A nanobody against a PEP-utilising enzyme mobile domain

The target is a PEP-utilising enzyme mobile domain-containing protein from Arachnida, or possibly one domain of it: MAPGSMMRGTPVCAGQVKAPVCVVTTLEDADQIQQGDILVTYATDVGWSPYFPLLGGIVTELGGLISHGAVIAREFGLPSIVGVHGATRQFQSGQIVLLDGSQGTIGLAVAE

The binder starts as this nanobody: EVQLLESGGGEVQPGGSLRLSCAASGFTLSDHYMSWYRQAPGKQREWVSTIGRNGTTYYAESVKGRFTISRDNAKNTLYLQMSSLRAEDTAVYYCAALIYDYFEGEYLLYWGQGTLVTVKP

In silico complex, binder last:
Amino acid sequence: MAPGSMMRGTPVCAGQVKAPVCVVTTLEDADQIQQGDILVTYATDVGWSPYFPLLGGIVTELGGLISHGAVIAREFGLPSIVGVHGATRQFQSGQIVLLDGSQGTIGLAVAE
Amino acid sequence: EVQLLESGGGEVQPGGSLRLSCAASGFTLSDHYMSWYRQAPGKQREWVSTIGRNGTTYYAESVKGRFTISRDNAKNTLYLQMSSLRAEDTAVYYCAALIYDYFEGEYLLYWGQGTLVTVKP
């Protein structure tokens, strides 16, 4: 909640990625996702399938190690964490973040 | 060499307007996410706005409706039109580009030197 807002979740697929987030809470708004974005959402299902090839990473508020999003993240090799409660409210689309799928963290990138 | 040069900052009364510019060189601006950030004295640098490669724009909640990000691809220049300025908008404004670094194997943020905006009563 504070500046520097590192959030934690359950690691699902290892890797680090620095990219803009795209916060999309309904599938109807998913057309705003751009190539390389980190998707932040509540959960994913088969309806999200067209968007996975665009993504650089996935963060969900819900789900566990065998959730749909977790399985797809592993299939695509996408850095991913699940169970990041509050992520859709903590981040705004267009913010640059560092997602660490190995350590299970996502936070605002501070370049210096 | 990637370079970003901001301009257009200055002093302005509350409720006033300014347009910031960021001239980019060494890369094609429209191929990258381009952002504005700002840093008030004693505060952490905070995100203000981003324009994506396809032209989609994003804004921090605190500036939504008052600031407009845009670009002129022919001039390789990013803009931030600020209106209805408030005291809390006082900060150094930085242009940033997200560029893939093949040597590092990751995206890196590149920054300009900043331009100061002061909103005074």

Residues are numbered sequentially along each chain, without an antibody numbering scheme. Every structure and outcome here is a computed prediction, not a laboratory measurement.

On one side of the site, the binder's Tyr33 in CDR1 rests against target Pro20 and Gln34 and hydrogen-bonds to Asp37, while its Arg53 and Asn54 in CDR2 engage the target loop carrying Gln34 and Gln35. On the other, binder Trp47, Thr50 and Tyr58 cover the target stretch from Gln92 to Gln95. From CDR3, Leu98 meets target Pro20 and Leu109 meets target Ile96.

Changing arginine 53 to tyrosine and asparagine 54 to aspartate is predicted to make the nanobody bind far worse. Both original residues hydrogen-bond through their backbones to target Gln34, and Arg53 also bonds to the backbone of target Gln35. The mutant cannot be placed reliably. Its more negative CDR2 may suit this loop poorly, but neither mutation can be blamed alone.

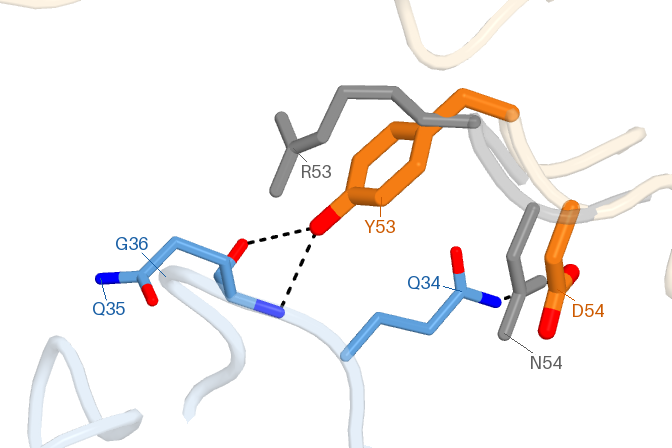
Arginine 53 to tyrosine and asparagine 54 to aspartate, with old side chains gray, new ones orange, and target Gln34, Gln35 and Gly36 blue. Here and below, any dashes link polar atoms that lie close in one sampled model; the text follows the consensus of the predictions, so the two can differ.

If we mutate tyrosine 33 to isoleucine, we see much looser predicted binding. Tyrosine offers a ring to target Pro20 and Gln34 and a hydroxyl to Asp37. Isoleucine has neither the reach nor the hydroxyl, which may be why no convincing complex emerges.

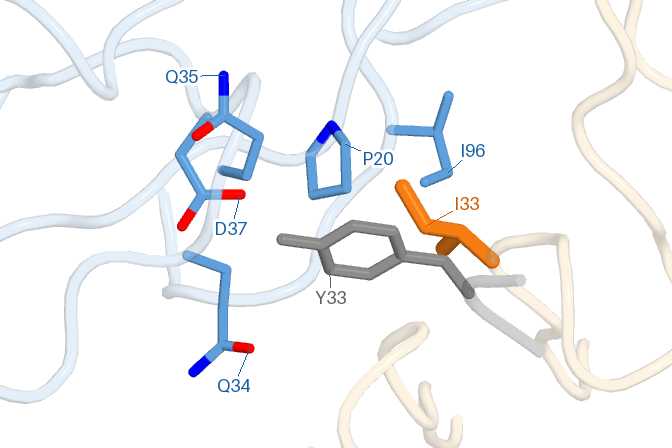
Tyrosine 33 to isoleucine, near target Pro20, Gln34 and Asp37.

Modelled binding after tyrosine 33 to isoleucine together with leucine 98 to tyrosine is far weaker. Both original side chains lie against target Pro20, and the mutant's position is uncertain. A tyrosine in CDR3 apparently cannot stand in for the one removed from CDR1.

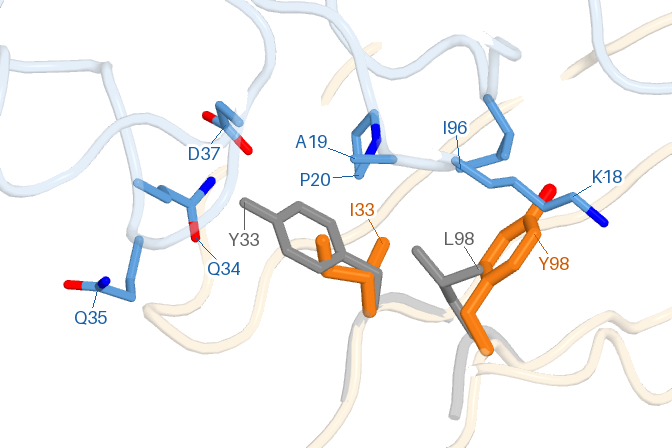
Tyrosine 33 to isoleucine and leucine 98 to tyrosine, laid onto the earlier pose near target Lys18, Pro20, Asp37 and Ile96.

The next mutant pairs tyrosine 33 to isoleucine with leucine 109 to tyrosine: predicted binding worsens sharply. This alters the contact with target Ile96 as well, and gives no dependable structure. Since Ile33 is so damaging alone, we learn little about position 109.

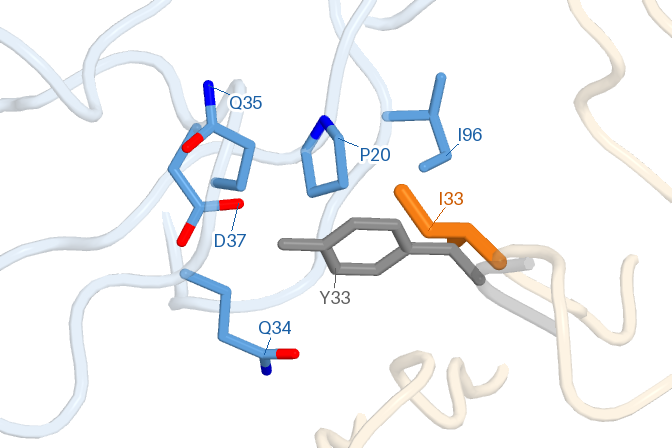
The tyrosine 33 to isoleucine mutation of this pair, with target Pro20, Gln34, Asp37 and Ile96.

Mutating threonine 50 to phenylalanine makes the modelled nanobody bind far worse. Thr50, in CDR2, sits against target Gly94 and hydrogen-bonds to its backbone. Phenylalanine has no hydroxyl and is probably too bulky for so close an approach, though the mutant is placed too uncertainly to show a clash.

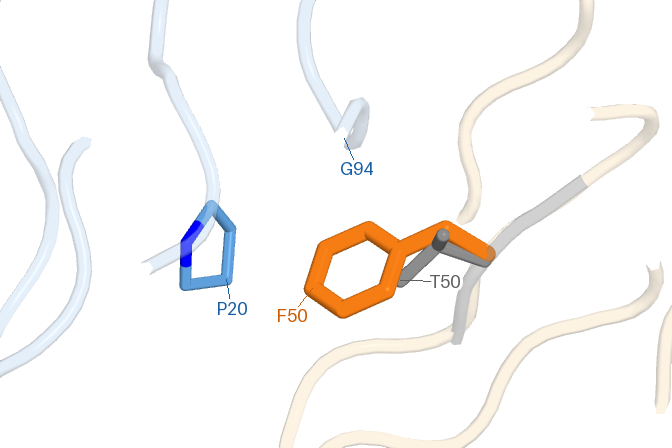
Threonine 50 to phenylalanine, laid onto the earlier pose beside target Pro20 and Gly94.

If we introduce tyrosine 59 to leucine and glutamate 106 to serine, we see tighter predicted binding, and this mutant replaces the start as the running best. Position 59 in CDR2 only grazes target Gln92 before and after, and position 106 in CDR3 has no lasting contact, so their own contacts do not explain the gain. The nanobody shifts, however, bringing its Tyr33 against target Asp37, its Tyr100 against Gln35 and its Tyr107 against Ala19. In exchange, Trp47 leaves target Ser93, and the backbones of Arg53 and Asn54 release target Gln34.

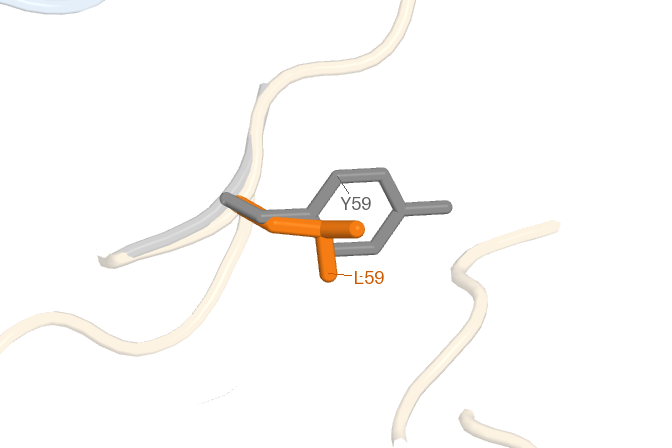
Tyrosine 59 to leucine, with the old binder laid onto the new pose and no target residue near enough to draw.

After leucine 98 to glutamine and tyrosine 107 to histidine, computed binding is much weaker. In the running best, Leu98 touches target Pro20 and Ile96, while Tyr107 spans target Ala19, Pro20, Gln35 and Gly36 and bonds to the Gln35 backbone. The mutant has no clear binding position. Polar glutamine plausibly suits the hydrophobic patch badly, but histidine may contribute too.

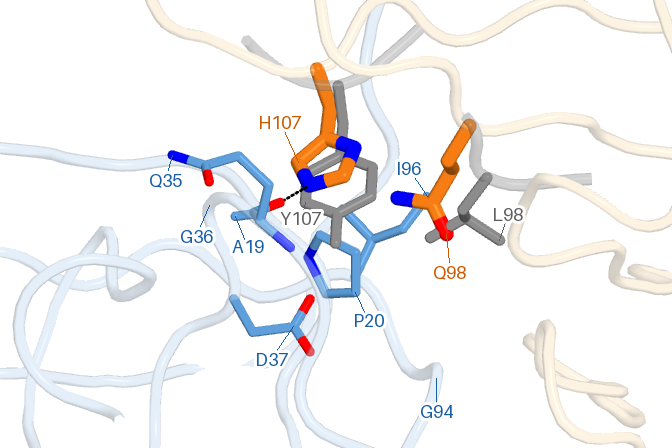
Leucine 98 to glutamine and tyrosine 107 to histidine, with target Ala19, Pro20, Gln35 and Ile96.

Next comes aspartate 31 to serine: predicted binding holds about level. Neither residue keeps a contact with the target from this CDR1 position, so the charge seems unimportant. The mutation is not kept.

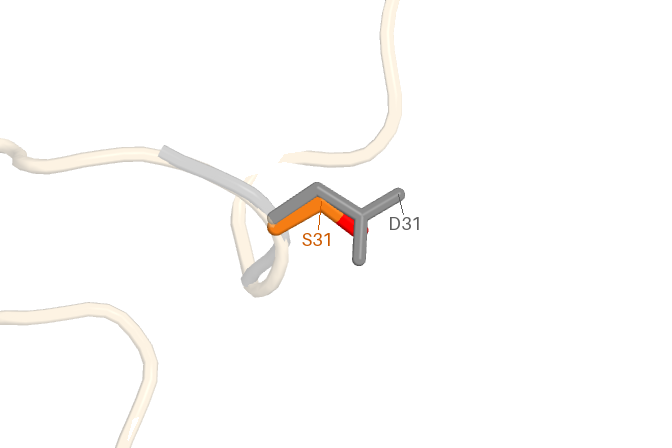
Aspartate 31 to serine, with the old binder laid onto the new pose and no target residue in drawing range.

Changing leucine 29 to valine makes little difference to expected binding. This CDR1 side chain also stays off the interface in both forms. Binder Asn54 picks up a hydrogen bond to target Gln34, but the running best is unchanged.

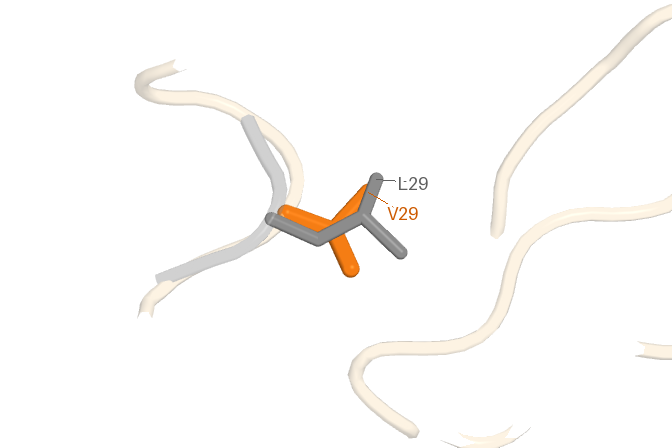
Leucine 29 to valine, with the old binder laid onto the new pose and no target residue close enough to show.

If we mutate asparagine 54 to tyrosine, we see far looser modelled binding. In the running best, Asn54 only brushes target Asp31 and Gln32, so lost contacts hardly explain the drop. The mutant gives no trustworthy structure, but a large ring may simply not fit here.

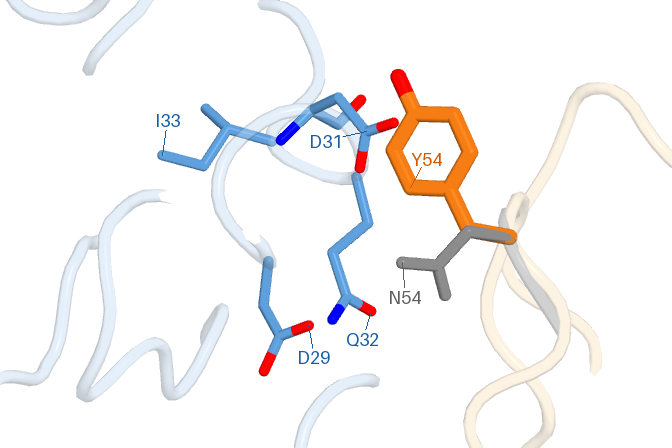
Asparagine 54 to tyrosine, laid onto the earlier pose near target Asp29, Asp31, Gln32 and Ile33.

Predicted binding after arginine 53 to glutamine and leucine 59 to aspartate is weaker. Gln53 makes a backbone hydrogen bond to target Gln34, which Arg53 only skimmed, and Asp59 remains at the fringe of target Gln92. Binder Tyr33 also gains a bond to Gln34, while Leu109 loses target Ala111. New hydrogen bonds thus need not mean a better design. The shift toward negative charge may be the cost, though the two mutations cannot be separated.

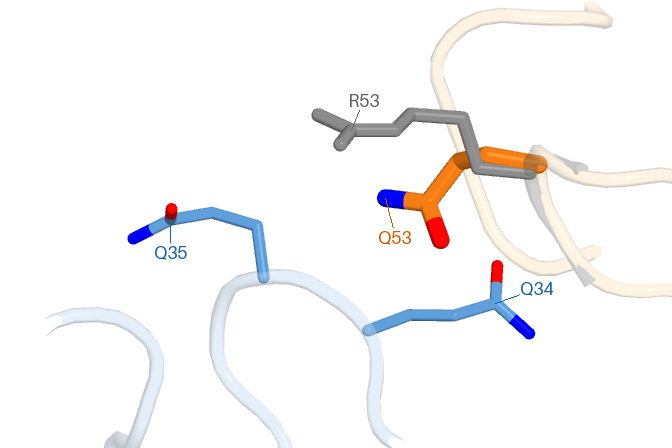
Arginine 53 to glutamine, with the old binder laid onto the new pose beside target Gln34 and Gln35.

Now consider tyrosine 107 to asparagine: predicted binding improves, and the mutant becomes the running best. Tyrosine's broad contact gives way to asparagine lying against target Lys18 and hydrogen-bonding to its backbone, a natural job for a small amide. The nanobody shifts, and Tyr33 and the backbones of Arg53 and Asn54 bond to target Gln34. These gains seem to outweigh the lost packing of binder Tyr33, Tyr100 and Leu109 against target Asp37, Gln35 and Ala111, respectively.

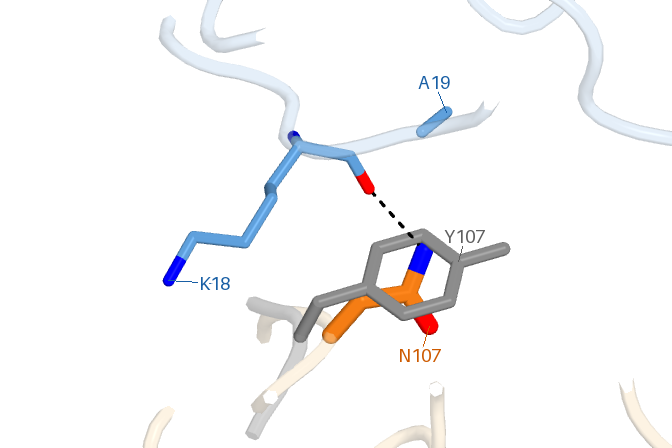
Tyrosine 107 to asparagine, with the old binder laid onto the new pose beside target Lys18 and Ala19.

Mutating asparagine 54 to serine is expected to make the nanobody bind worse. Asn54 now nestles against target Gln34 and bonds to it through both backbone and side chain, whereas serine scarcely reaches it. Polarity alone seems insufficient without the amide's length and geometry.

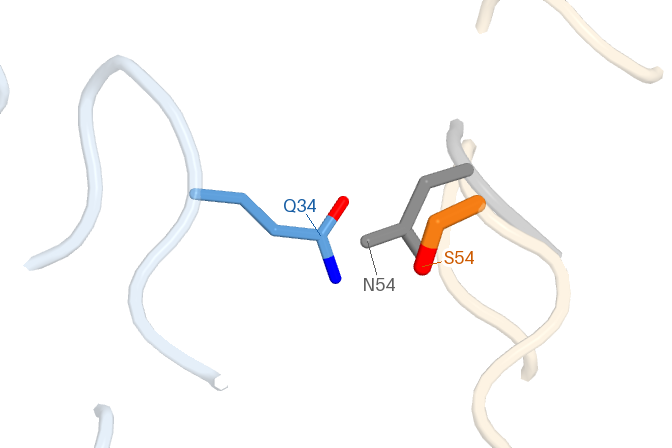
Asparagine 54 to serine, beside target Gln34.

If we return leucine 59 to tyrosine, we see roughly steady predicted binding, and Leu59 stays. Tyr59 bonds to target Gln92 through its backbone, which needs no particular side chain. This hints that Ser106 drove the earlier paired gain, although position 107 has changed since.

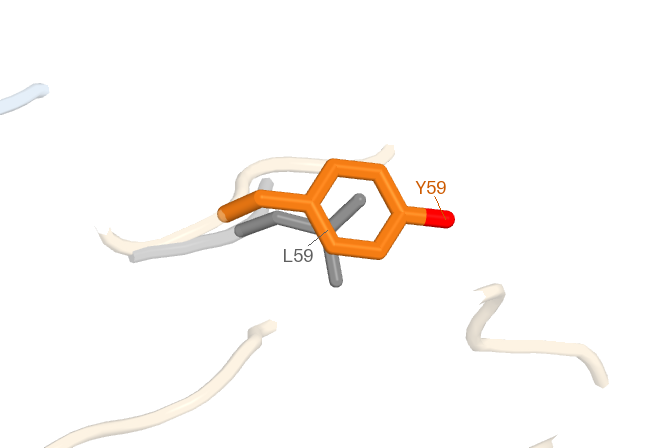
Leucine 59 to tyrosine, with no target residue near enough to draw.

Computed binding after glycine 52 to serine is stronger, and this mutant becomes the running best. Glycine hardly meets target Gln34, whereas serine hydrogen-bonds to it from CDR2. Binder Tyr33 lets go of Gln34, as does the Arg53 backbone, so the small hydroxyl appears to be a better-placed partner for that glutamine.

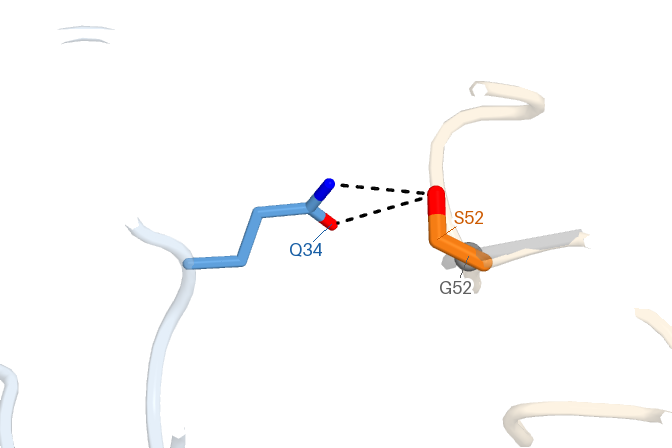
Glycine 52 to serine, beside target Gln34.

We turn to leucine 98 to valine: predicted binding worsens greatly. Leu98 by now reaches target Lys18, Pro20 and Ile96, while the mutant finds no well-defined placement. Valine is also hydrophobic, but it is shorter and branches near the backbone, so it probably cannot fill the same space.

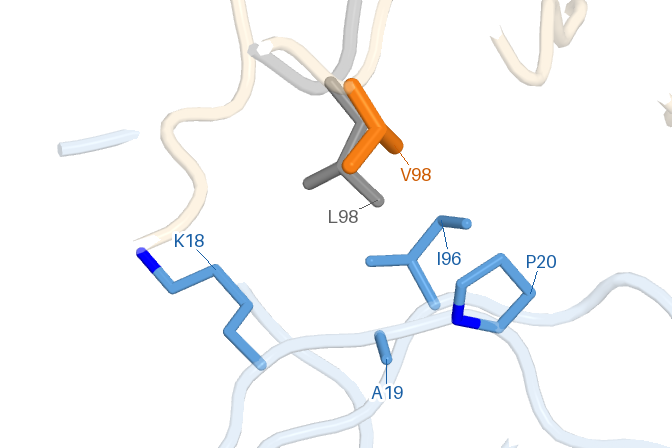
Leucine 98 to valine, with target Lys18, Ala19, Pro20 and Ile96.

Changing tyrosine 58 to leucine and leucine 109 to phenylalanine is predicted to make the nanobody bind far worse. Tyr58 lies over target Ser93 and Gly94, and Leu109 against target Ile96. The new contacts are too uncertain to read, so losing a flat ring at one site, adding bulk at the other, or both could be responsible.

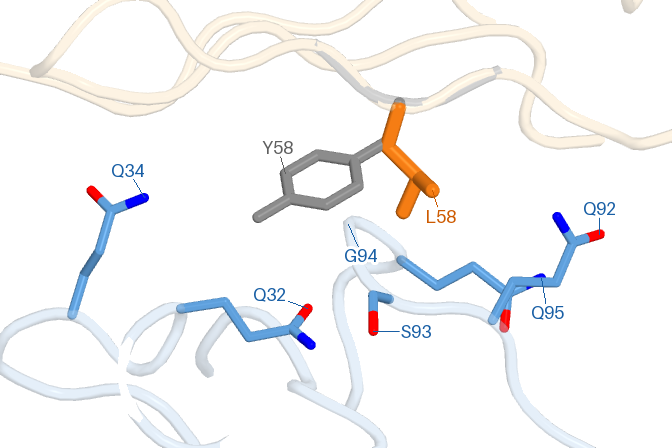
Tyrosine 58 to leucine, laid onto the earlier pose near target Gln32, Gln34, Ser93 and Gly94.

The overall best carries tyrosine 59 to leucine, glutamate 106 to serine, tyrosine 107 to asparagine and glycine 52 to serine. Its interface is confidently modelled, and it is predicted to bind far better than the start.

Its sequence is: EVQLLESGGGEVQPGGSLRLSCAASGFTLSDHYMSWYRQAPGKQREWVSTISRNGTTYLAESVKGRFTISRDNAKNTLYLQMSSLRAEDTAVYYCAALIYDYFEGSNLLYWGQGTLVTVKP

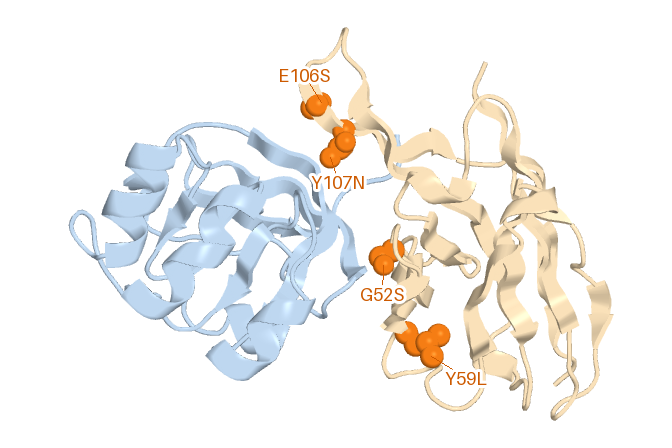
The whole final complex, with the target pale blue, the binder pale orange, and side chains that differ from the start as orange spheres.

Against this target, the predictions favor a closely fitted hydrophobic centre with well-placed polar groups around it. The centre takes binder Tyr33, which covers target Pro20 and bonds to Asp37, and Leu98, which spans target Lys18, Pro20 and Ile96 with Leu109 alongside. At target Gly94, they favor the small, hydrogen-bonding Thr50, flanked in the best design by the rings of Trp47 and Tyr58. Around the edge, they favor Ser52 and Asn54 for target Gln34, Arg53 for the target's Gln35 backbone, and Asn107 for its Lys18 backbone.

Binder positions 29, 31 and 59 tolerate the single mutations tried, and serine may be preferable to glutamate at 106. The predictions argue against large rings at 50 or 54 and shorter side chains at 33, 54 or 98. Less certainly, because the evidence comes from paired mutations, they also disfavor a polar residue at 98 and added negative charge in CDR2.